Researcher: The target is a bacterial integrase DNA-binding domain-containing protein.

Target sequence: MKLTDLTIKRAKPKEKAYTLADGNGLSLLVDINGSKGWRYRYQFAGKTKMISLGVYPVVTLTEARTKRDEARKLVANGINPSEVRKTEKISAANQIENTFENITREWYEKRVDR

Starting minibinder sequence: SPSGLTEEEALRKFKMFIKMVATDPGFTEEEALESTLEENIDLLIAAPDPERLFRRVMKLFREIWAEAQAERAAAAQ

Backbone model:
């Protein structure tokens, strides 16, 4: 069932984070502190992916749907929406990625070594 | 810091994203971790100590992922 502005405005925090679905991969995560974040879930190259589309109410329901539909078009054309966002951050990420590869390797090795 | 979030603010954002992927039955652990890191790389870049934040994120991911799988297994009974 599609979301309405009224449902979103009335959504109150609970003991655990929960989601409200709009359909076609769009959902709203309602966190325990009352924060409301838009999410788009999709399949790409045989893997399940998720991207954040922003925070309600700064990003409205209409804007979230537009962003979801734009992301769906990218996926349909074989373009990963996550990679488009990553490209915008690429120069700062290069040094950090090398560090994280090393830490991830250590994390994996410690999990196996123990 | 005028350039970014505090480590605690970044962890809260990571935690929110991790909860979303960990409770979604369509994610493998590898997919969930990949999406978490890929989509939140900007939080790591902006952090005062990116390596420390990353290590804390990995610990948080493991804890939340394990809890979510246990809850899913219990609900299936």
């Amino acid at each position: 069932m599609k979301l309405t502005d009224l449902t979103i405005k009335r959504a109150k925090p609970k003991e655990k984070a929960y989601t409200l679905a709009d359909g076609n991969g769009l959902s709203l995560l309602v966190d325990i502190n009352g924060s409301k974040g838009w999410r788009y879930r999709y399949q790409f190259a045989g893997k399940t992916k998720m991207i954040s589309l922003g925070v309600y109410p700064v990003v409205t329901l209409t804007e979230a749907r537009t962003k979801r539909d734009e992301a769906r078009k990218l996926v349909a054309n074989g373009i990963n929406p996550s990679e488009v966002r990553k490209t915008e951050k690429i120069s700062a990420a290069n040094q950090i990625e090398n560090t994280f590869e090393n830490i991830t390797r250590e994390w994996y090795e410690k999990r196996v070594d123990r | 810091s005028p350039s970014g979030l505090t480590e605690e603010e970044a962890l809260r954002k990571f935690k929110m994203f991790i909860k979303m992927v960990a409770t979604d039955p369509g994610f493998t652990e590898e997919e969930a971790l990949e999406s978490t890191l890929e989509e939140n790389i900007d939080l790591l870049i902006a952090a005062p100590d990116p390596e420390r934040l990353f290590r804390r994120v990995m610990k948080l991911f493991r804890e939340i992922w394990a809890e979510a799988q246990a809850e899913r297994a219990a609900a299936a009974q």

Modeller: All structures and outcomes here are computed predictions, untested by experiment.

Researcher: Design 1 is V21N+E38Y+F54W+R62Q. What do those binder residues touch, and how does it fare?

Modeller: Val21 rests against target Met50, Glu38 forms a salt bridge with Lys49, Phe54 meets Phe100, Ile103 and Thr104, and Arg62 grazes Trp107. Predicted binding is reduced, so the starting design remains the template. The variant has no reliable placement on the target, and no single substitution can be blamed.

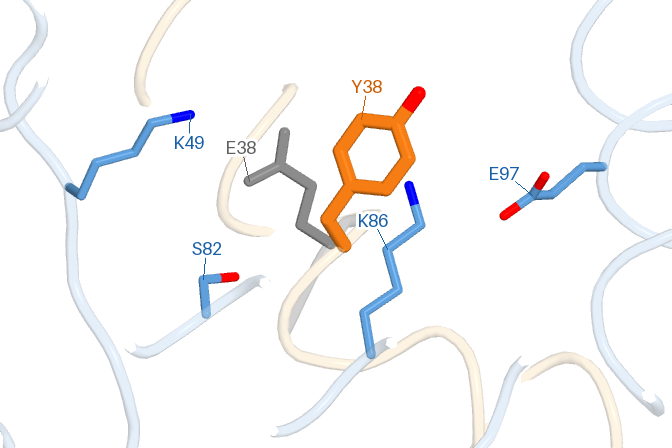
E38Y overlaid on the earlier pose near target Lys49, Ser82 and Lys86, with the old side chain gray, the new one orange and target residues blue. Throughout, dashed lines are the polar contacts of just the one model drawn; the description keeps to bonds found in a majority of the models.

Researcher: What about E38I alone, replacing the partner of target Lys49?

Modeller: It scores far below the template, with no dependable pose. Isoleucine cannot pair with lysine, so the negative charge probably matters here.

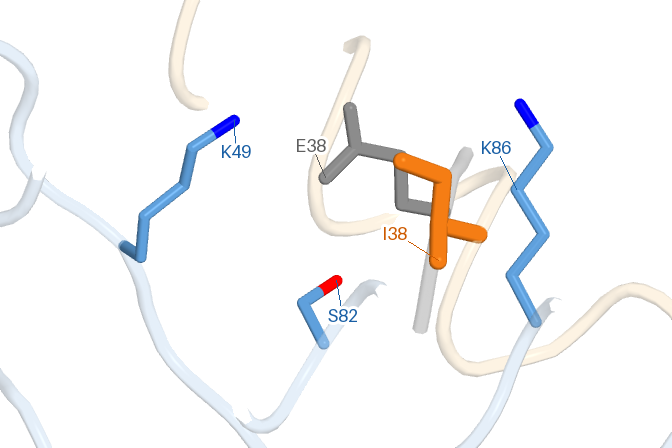
E38I with target Lys49, Ser82 and Lys86.

Researcher: And M16E+E39I+I41W+M58N?

Modeller: Binder Met16 lies against target Leu29, Asp31, Ser35 and Lys36. Glu39 touches target Ile51 and pairs with Arg85, while Ile41 meets target Phe100 and Met58 meets Trp107. This design comes out far behind in the prediction, and its placement is uncertain. An acid beside target Asp31 or the removal of Arg85's partner could each hurt, but the effects cannot be separated.

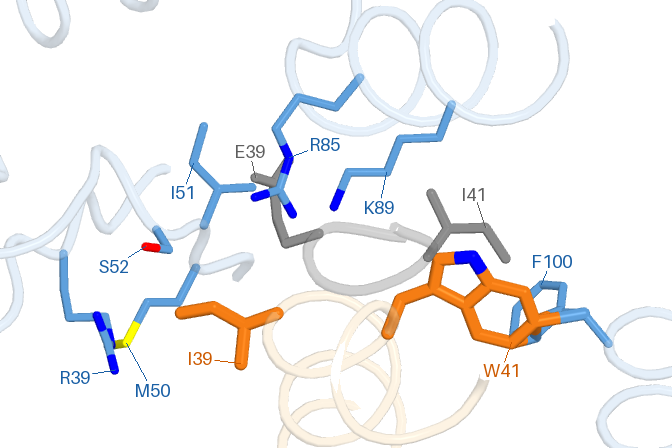
E39I and I41W with target Ile51, Arg85, Lys89 and Phe100.

Researcher: Binder Gly26 sits in a loop, where its backbone hydrogen-bonds to target Thr48. What does G26I do?

Modeller: Predicted binding is essentially unchanged, and the template stays. Ile26 and its neighbour Phe27 now lean on target Arg41, but the hydrogen bond goes. Binder Pro50 also loses target Phe100, and Phe54 loses Thr104. The gains and losses may roughly cancel.

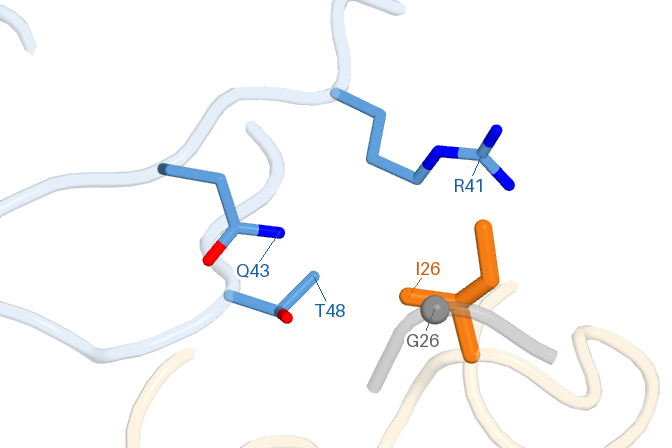
G26I with target Arg41, Gln43 and Thr48.

Researcher: Met20, in the binder's first helix, nestles against target Leu29, Arg39 and Met50. How does M20I do?

Modeller: Predicted binding is greatly reduced, and no trustworthy pose emerges. Isoleucine is also hydrophobic, but it branches next to the backbone and may lack the reach and flexibility to fit this patch of the target's strands.

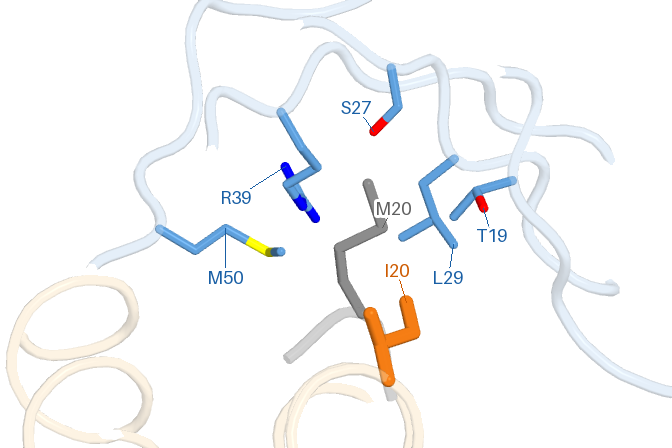
M20I with target Leu29, Arg39 and Met50.

Researcher: And M20E, putting an acid among those same target residues?

Modeller: It scores below the template, though by less than isoleucine, and its pose is also unresolved. Glutamate has similar reach to methionine, but its charge probably suits target Leu29 and Met50 poorly, even with Arg39 nearby.

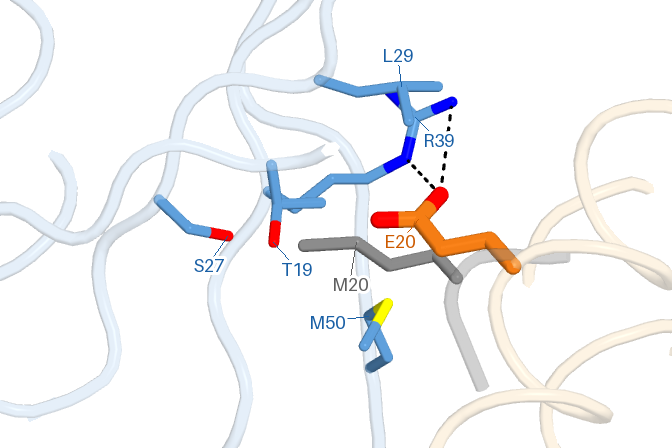
M20E with target Leu29, Arg39 and Met50.

Researcher: Glu34, in the binder's second helix, forms a salt bridge with target Lys47. What happens with E34Y?

Modeller: The design falls far behind in the prediction, without a settled position on the target. Losing the charge pair is a plausible cause, though tyrosine's bulk could contribute.

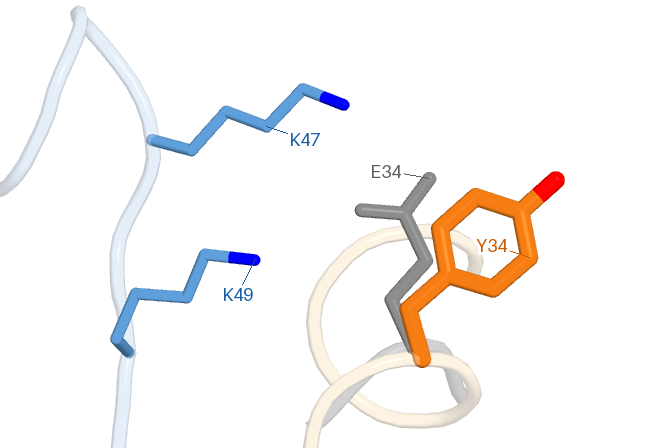
E34Y overlaid on the earlier pose, with target Lys47 and Lys49.

Researcher: Phe27, in the binder's loop, lies along target Thr48, Lys49 and Met50. What about F27K?

Modeller: Predicted binding drops sharply, leaving no reliable pose. Lysine replaces a nonpolar side chain with a positive one near target Lys49 and Arg41, which probably repel it.

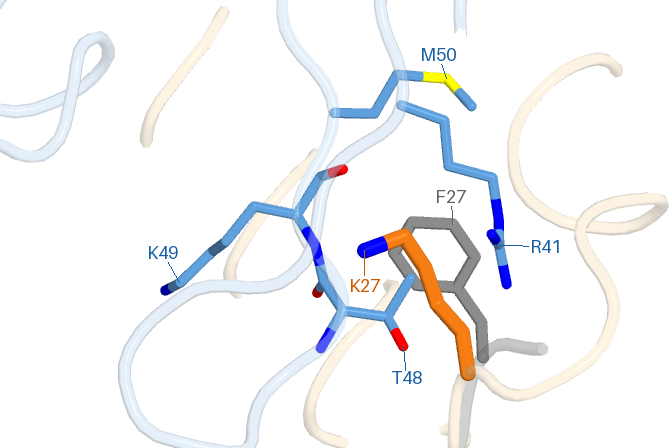
F27K overlaid on the earlier pose, with target Arg41, Thr48, Lys49 and Met50.

Researcher: M20Q returns to the methionine beside target Leu29, Arg39 and Met50. How does a neutral amide fare?

Modeller: It comes out behind in the prediction, as glutamate does, and cannot be placed with confidence. Charge alone therefore seems an insufficient explanation. Together, these variants suggest a need for both methionine's long, unbranched shape and its nonpolar end.

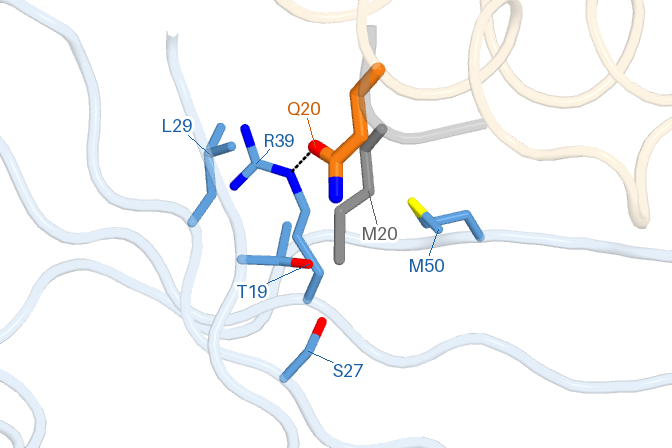
M20Q with target Leu29, Arg39 and Met50.

Researcher: What about F27Y+F54V+R55H+R62D?

Modeller: Binder Phe27 covers target Thr48 through Met50. In the binder's third helix, Phe54 meets target Phe100, Ile103 and Thr104, Arg55 touches Ile103 and pairs with Glu106, and Arg62 brushes Trp107. The design scores far below the template, with no credible pose. The smaller residue at 54 or the loss of Glu106's partner might contribute, but neither is isolated.

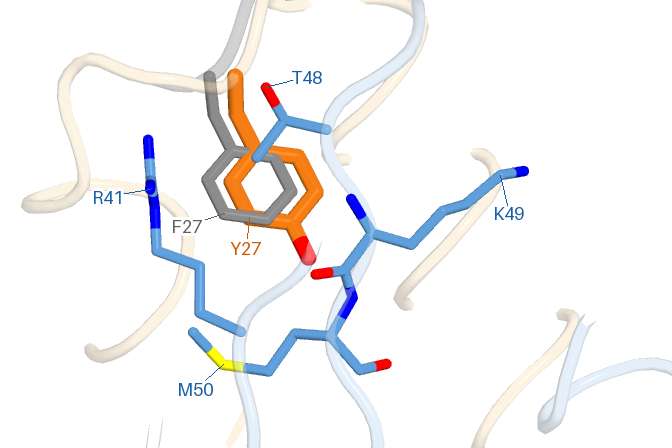
F27Y overlaid on the earlier pose, with target Thr48, Lys49 and Met50.

Researcher: And K19M+E38Y+E39S+R55F?

Modeller: Binder Lys19, Glu38, Glu39 and Arg55 form salt bridges with target Asp31, Lys49, Arg85 and Glu106, respectively. Predicted binding is much reduced, and the pose is uncertain. Every replacement is uncharged, so the combined loss of charge pairing is a likely cause.

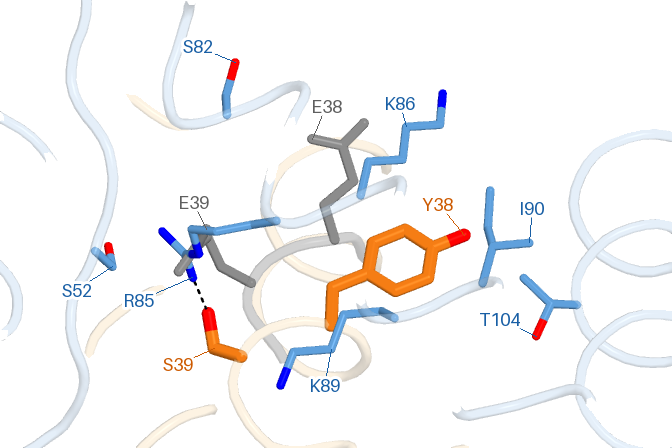
E39S and E38Y with target Ser82, Arg85, Lys86 and Lys89.

Researcher: M16F changes the first-helix residue that lies against target Leu29, Asp31, Ser35 and Lys36. What is the result?

Modeller: Predicted binding is greatly improved, and this becomes the template. Phe16 keeps those contacts and extends to target Gly37. Glycine has no side chain, so it probably leaves room for a flat ring to lie against the strand.

Distant contacts shift too. Binder Glu38 gains a hydrogen bond to target Ser82, and the backbone of Glu39 gains one to Lys89. Binder Phe54 trades target Phe100 for Trp107, while Pro50 loses Phe100 and Glu51 loses Ile103.

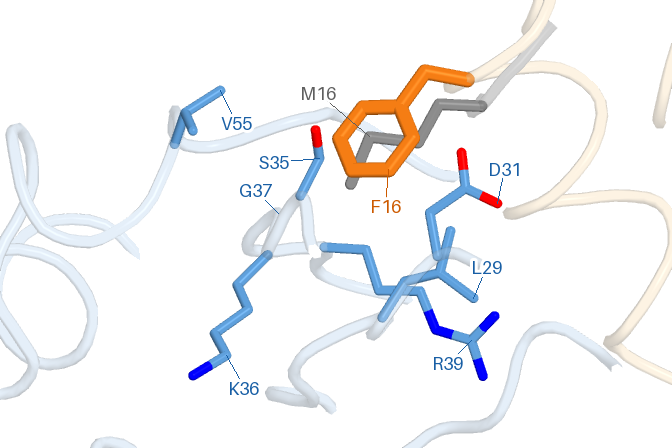
M16F with target Leu29, Asp31, Ser35, Lys36 and Gly37.

Researcher: On that template, how does M20H+D24M+P50G+F54I do?

Modeller: Binder Met20 now touches target Leu29, Gly37 and Arg39, and its backbone hydrogen-bonds to Arg39. Asp24 pairs with target Arg41 and touches Met50, Pro50 skims Ile103, and Phe54 meets Ile103, Thr104 and Trp107. The design ends up far behind in the prediction, with no firm placement. That fits the sensitivity of position 20, though the other substitutions could matter as much.

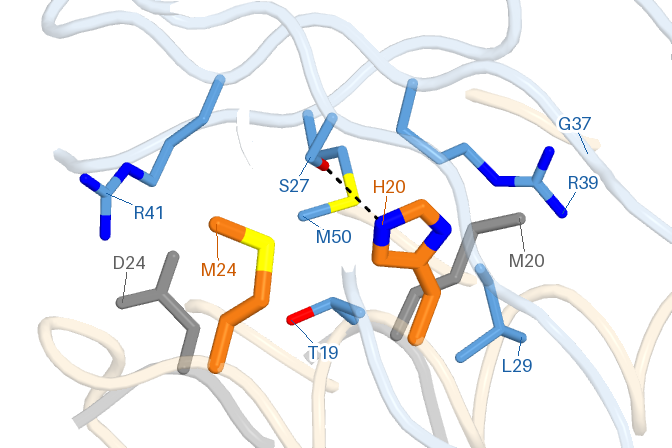
M20H and D24M with target Leu29, Gly37, Arg39, Arg41 and Met50.

Researcher: Ala46, in the binder's second helix, has no consistent contact with the target. What does A46V do?

Modeller: It scores above the template and replaces it. Val46 reaches target Ala93, so the extra methyl groups probably extend the nonpolar contact along that target helix.

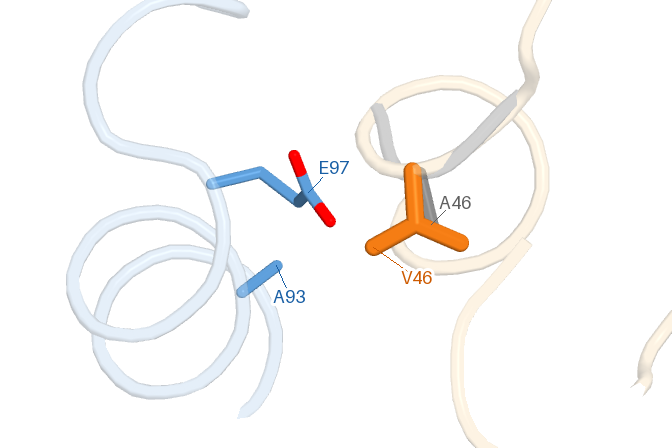
A46V with target Ala93 and Glu97, the old binder overlaid on the new pose.

Researcher: What about K13R+E38D+E39D+P48K?

Modeller: Binder Lys13 and Pro48 make no lasting target contact. Glu38 pairs with target Lys49, hydrogen-bonds to Ser82, touches Lys86 and sits near the like-charged Glu83. Glu39 touches target Ile51, pairs with Arg85 and Lys89, and hydrogen-bonds to Lys89 through its backbone. The design comes out ahead in the prediction, and the whole set passes into the template.

Asp38 loses target Ser82 and remains near Glu83, but pairs with Lys86 as well as Lys49. Asp39 keeps the old contacts and adds a hydrogen bond to the backbone of target Ser52. Binder Ile41 also gains target Lys86, while Arg13 and Lys48 still find no regular partner. The shorter acids may fit this basic patch more closely, but no substitution can be credited alone.

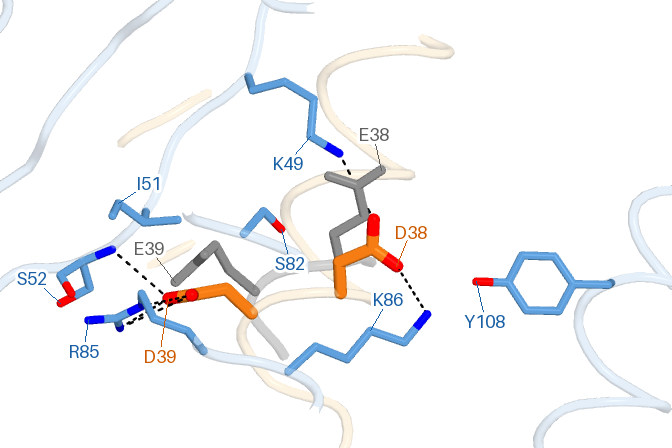
E39D and E38D with target Lys49, Ile51, Ser52, Arg85 and Lys86.

Researcher: Binder Phe27 still lies along target Thr48, Lys49 and Met50. How does F27I compare?

Modeller: It scores about level with the template, which is kept. Ile27 touches only target Thr48. Binder Phe17 loses target Met50, Asp24 loses its salt bridge with Arg39, and Gly26 loses its hydrogen bond to Thr48. In exchange, binder Ser35 settles against target Met50 and Ile41 against Lys89. The ring seems dispensable here, which supports charge as the problem with lysine.

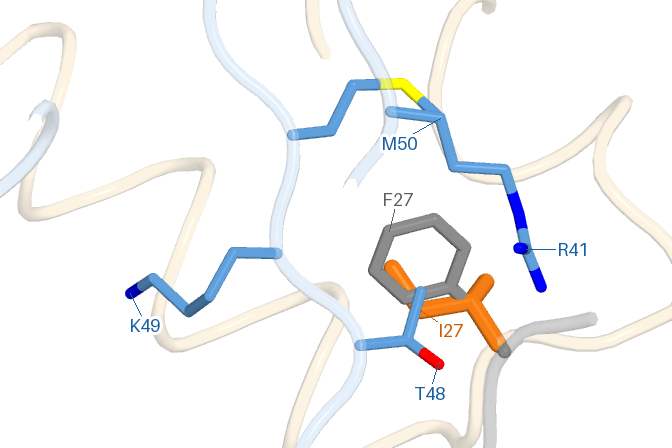
F27I with target Thr48, Lys49 and Met50.

Researcher: And F16Y+F17L+F27I+E71L?

Modeller: Binder Phe16 covers target Leu29, Asp31 and Ser35 through Gly37, Phe17 covers Met50 through Ser52, Phe27 covers Thr48 through Met50, and Glu71 pairs with target Lys16. Predicted binding is strongly reduced.

Tyr16 retains only target Gly37, hydrogen-bonding to its backbone. Leu17 just brushes Ser52, Ile27 holds only Thr48, and Leu71 hardly reaches Lys16. The Asp24 and Gly26 bonds lost with F27I go again, and binder Ile45 loses target Phe100. Since F27I alone makes little difference, the cause probably involves the other substitutions, singly or in combination.

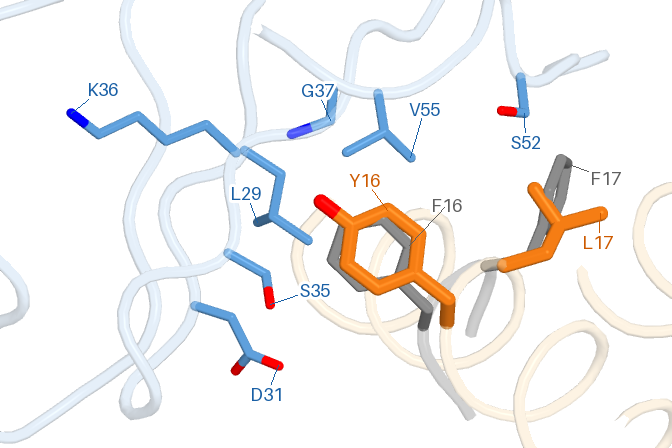
F16Y and F17L with target Leu29, Asp31, Gly37 and Ser52.

Researcher: Which design is best overall?

Modeller: The one carrying K13R+M16F+E38D+E39D+A46V+P48K. It scores far above the start, with a confidently predicted interface.

Final sequence: SPSGLTEEEALRRFKFFIKMVATDPGFTEEEALESTLDDNIDLLIVAKDPERLFRRVMKLFREIWAEAQAERAAAAQ

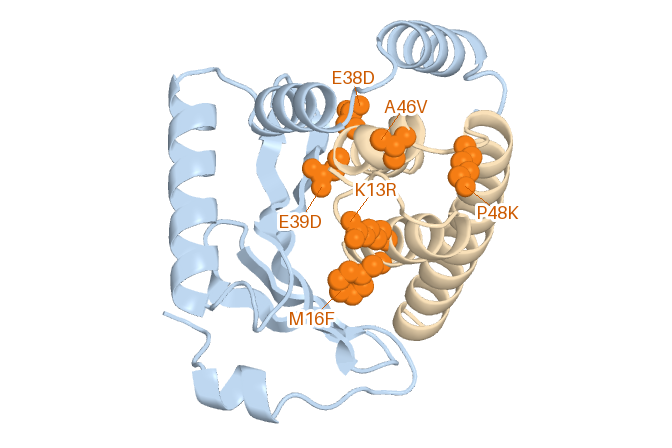
The final complex, with the target pale blue, the binder pale orange and side chains that differ from the start as orange spheres.

Researcher: What does this target want from a binder?

Modeller: The predictions favor nonpolar side chains against its strands: phenylalanine at binder position 16 over target Leu29 and Gly37, and methionine at 20 beside Leu29 and Arg39. Phe17 contacts target Met50 through Ser52, though it is never varied alone. Position 27 accepts phenylalanine or isoleucine. Along the target's helices, valine at 46 is preferred to alanine, and binder Ile41, Ile45 and Phe54 supply further nonpolar contact.

They also favor acids facing the target's basic residues: binder Glu34 for Lys47, Asp38 for Lys49 and Lys86, and Asp39 for Arg85 and Lys89, with Asp24 pairing with Arg39 and Arg41. The evidence is most direct at 34 and 38, and the preference for aspartate over glutamate rests on a combined design. By these predictions, avoid swapping the acids at 34 or 38 for bulky uncharged residues, placing a positive charge at 27, or putting a branched or polar side chain at 20.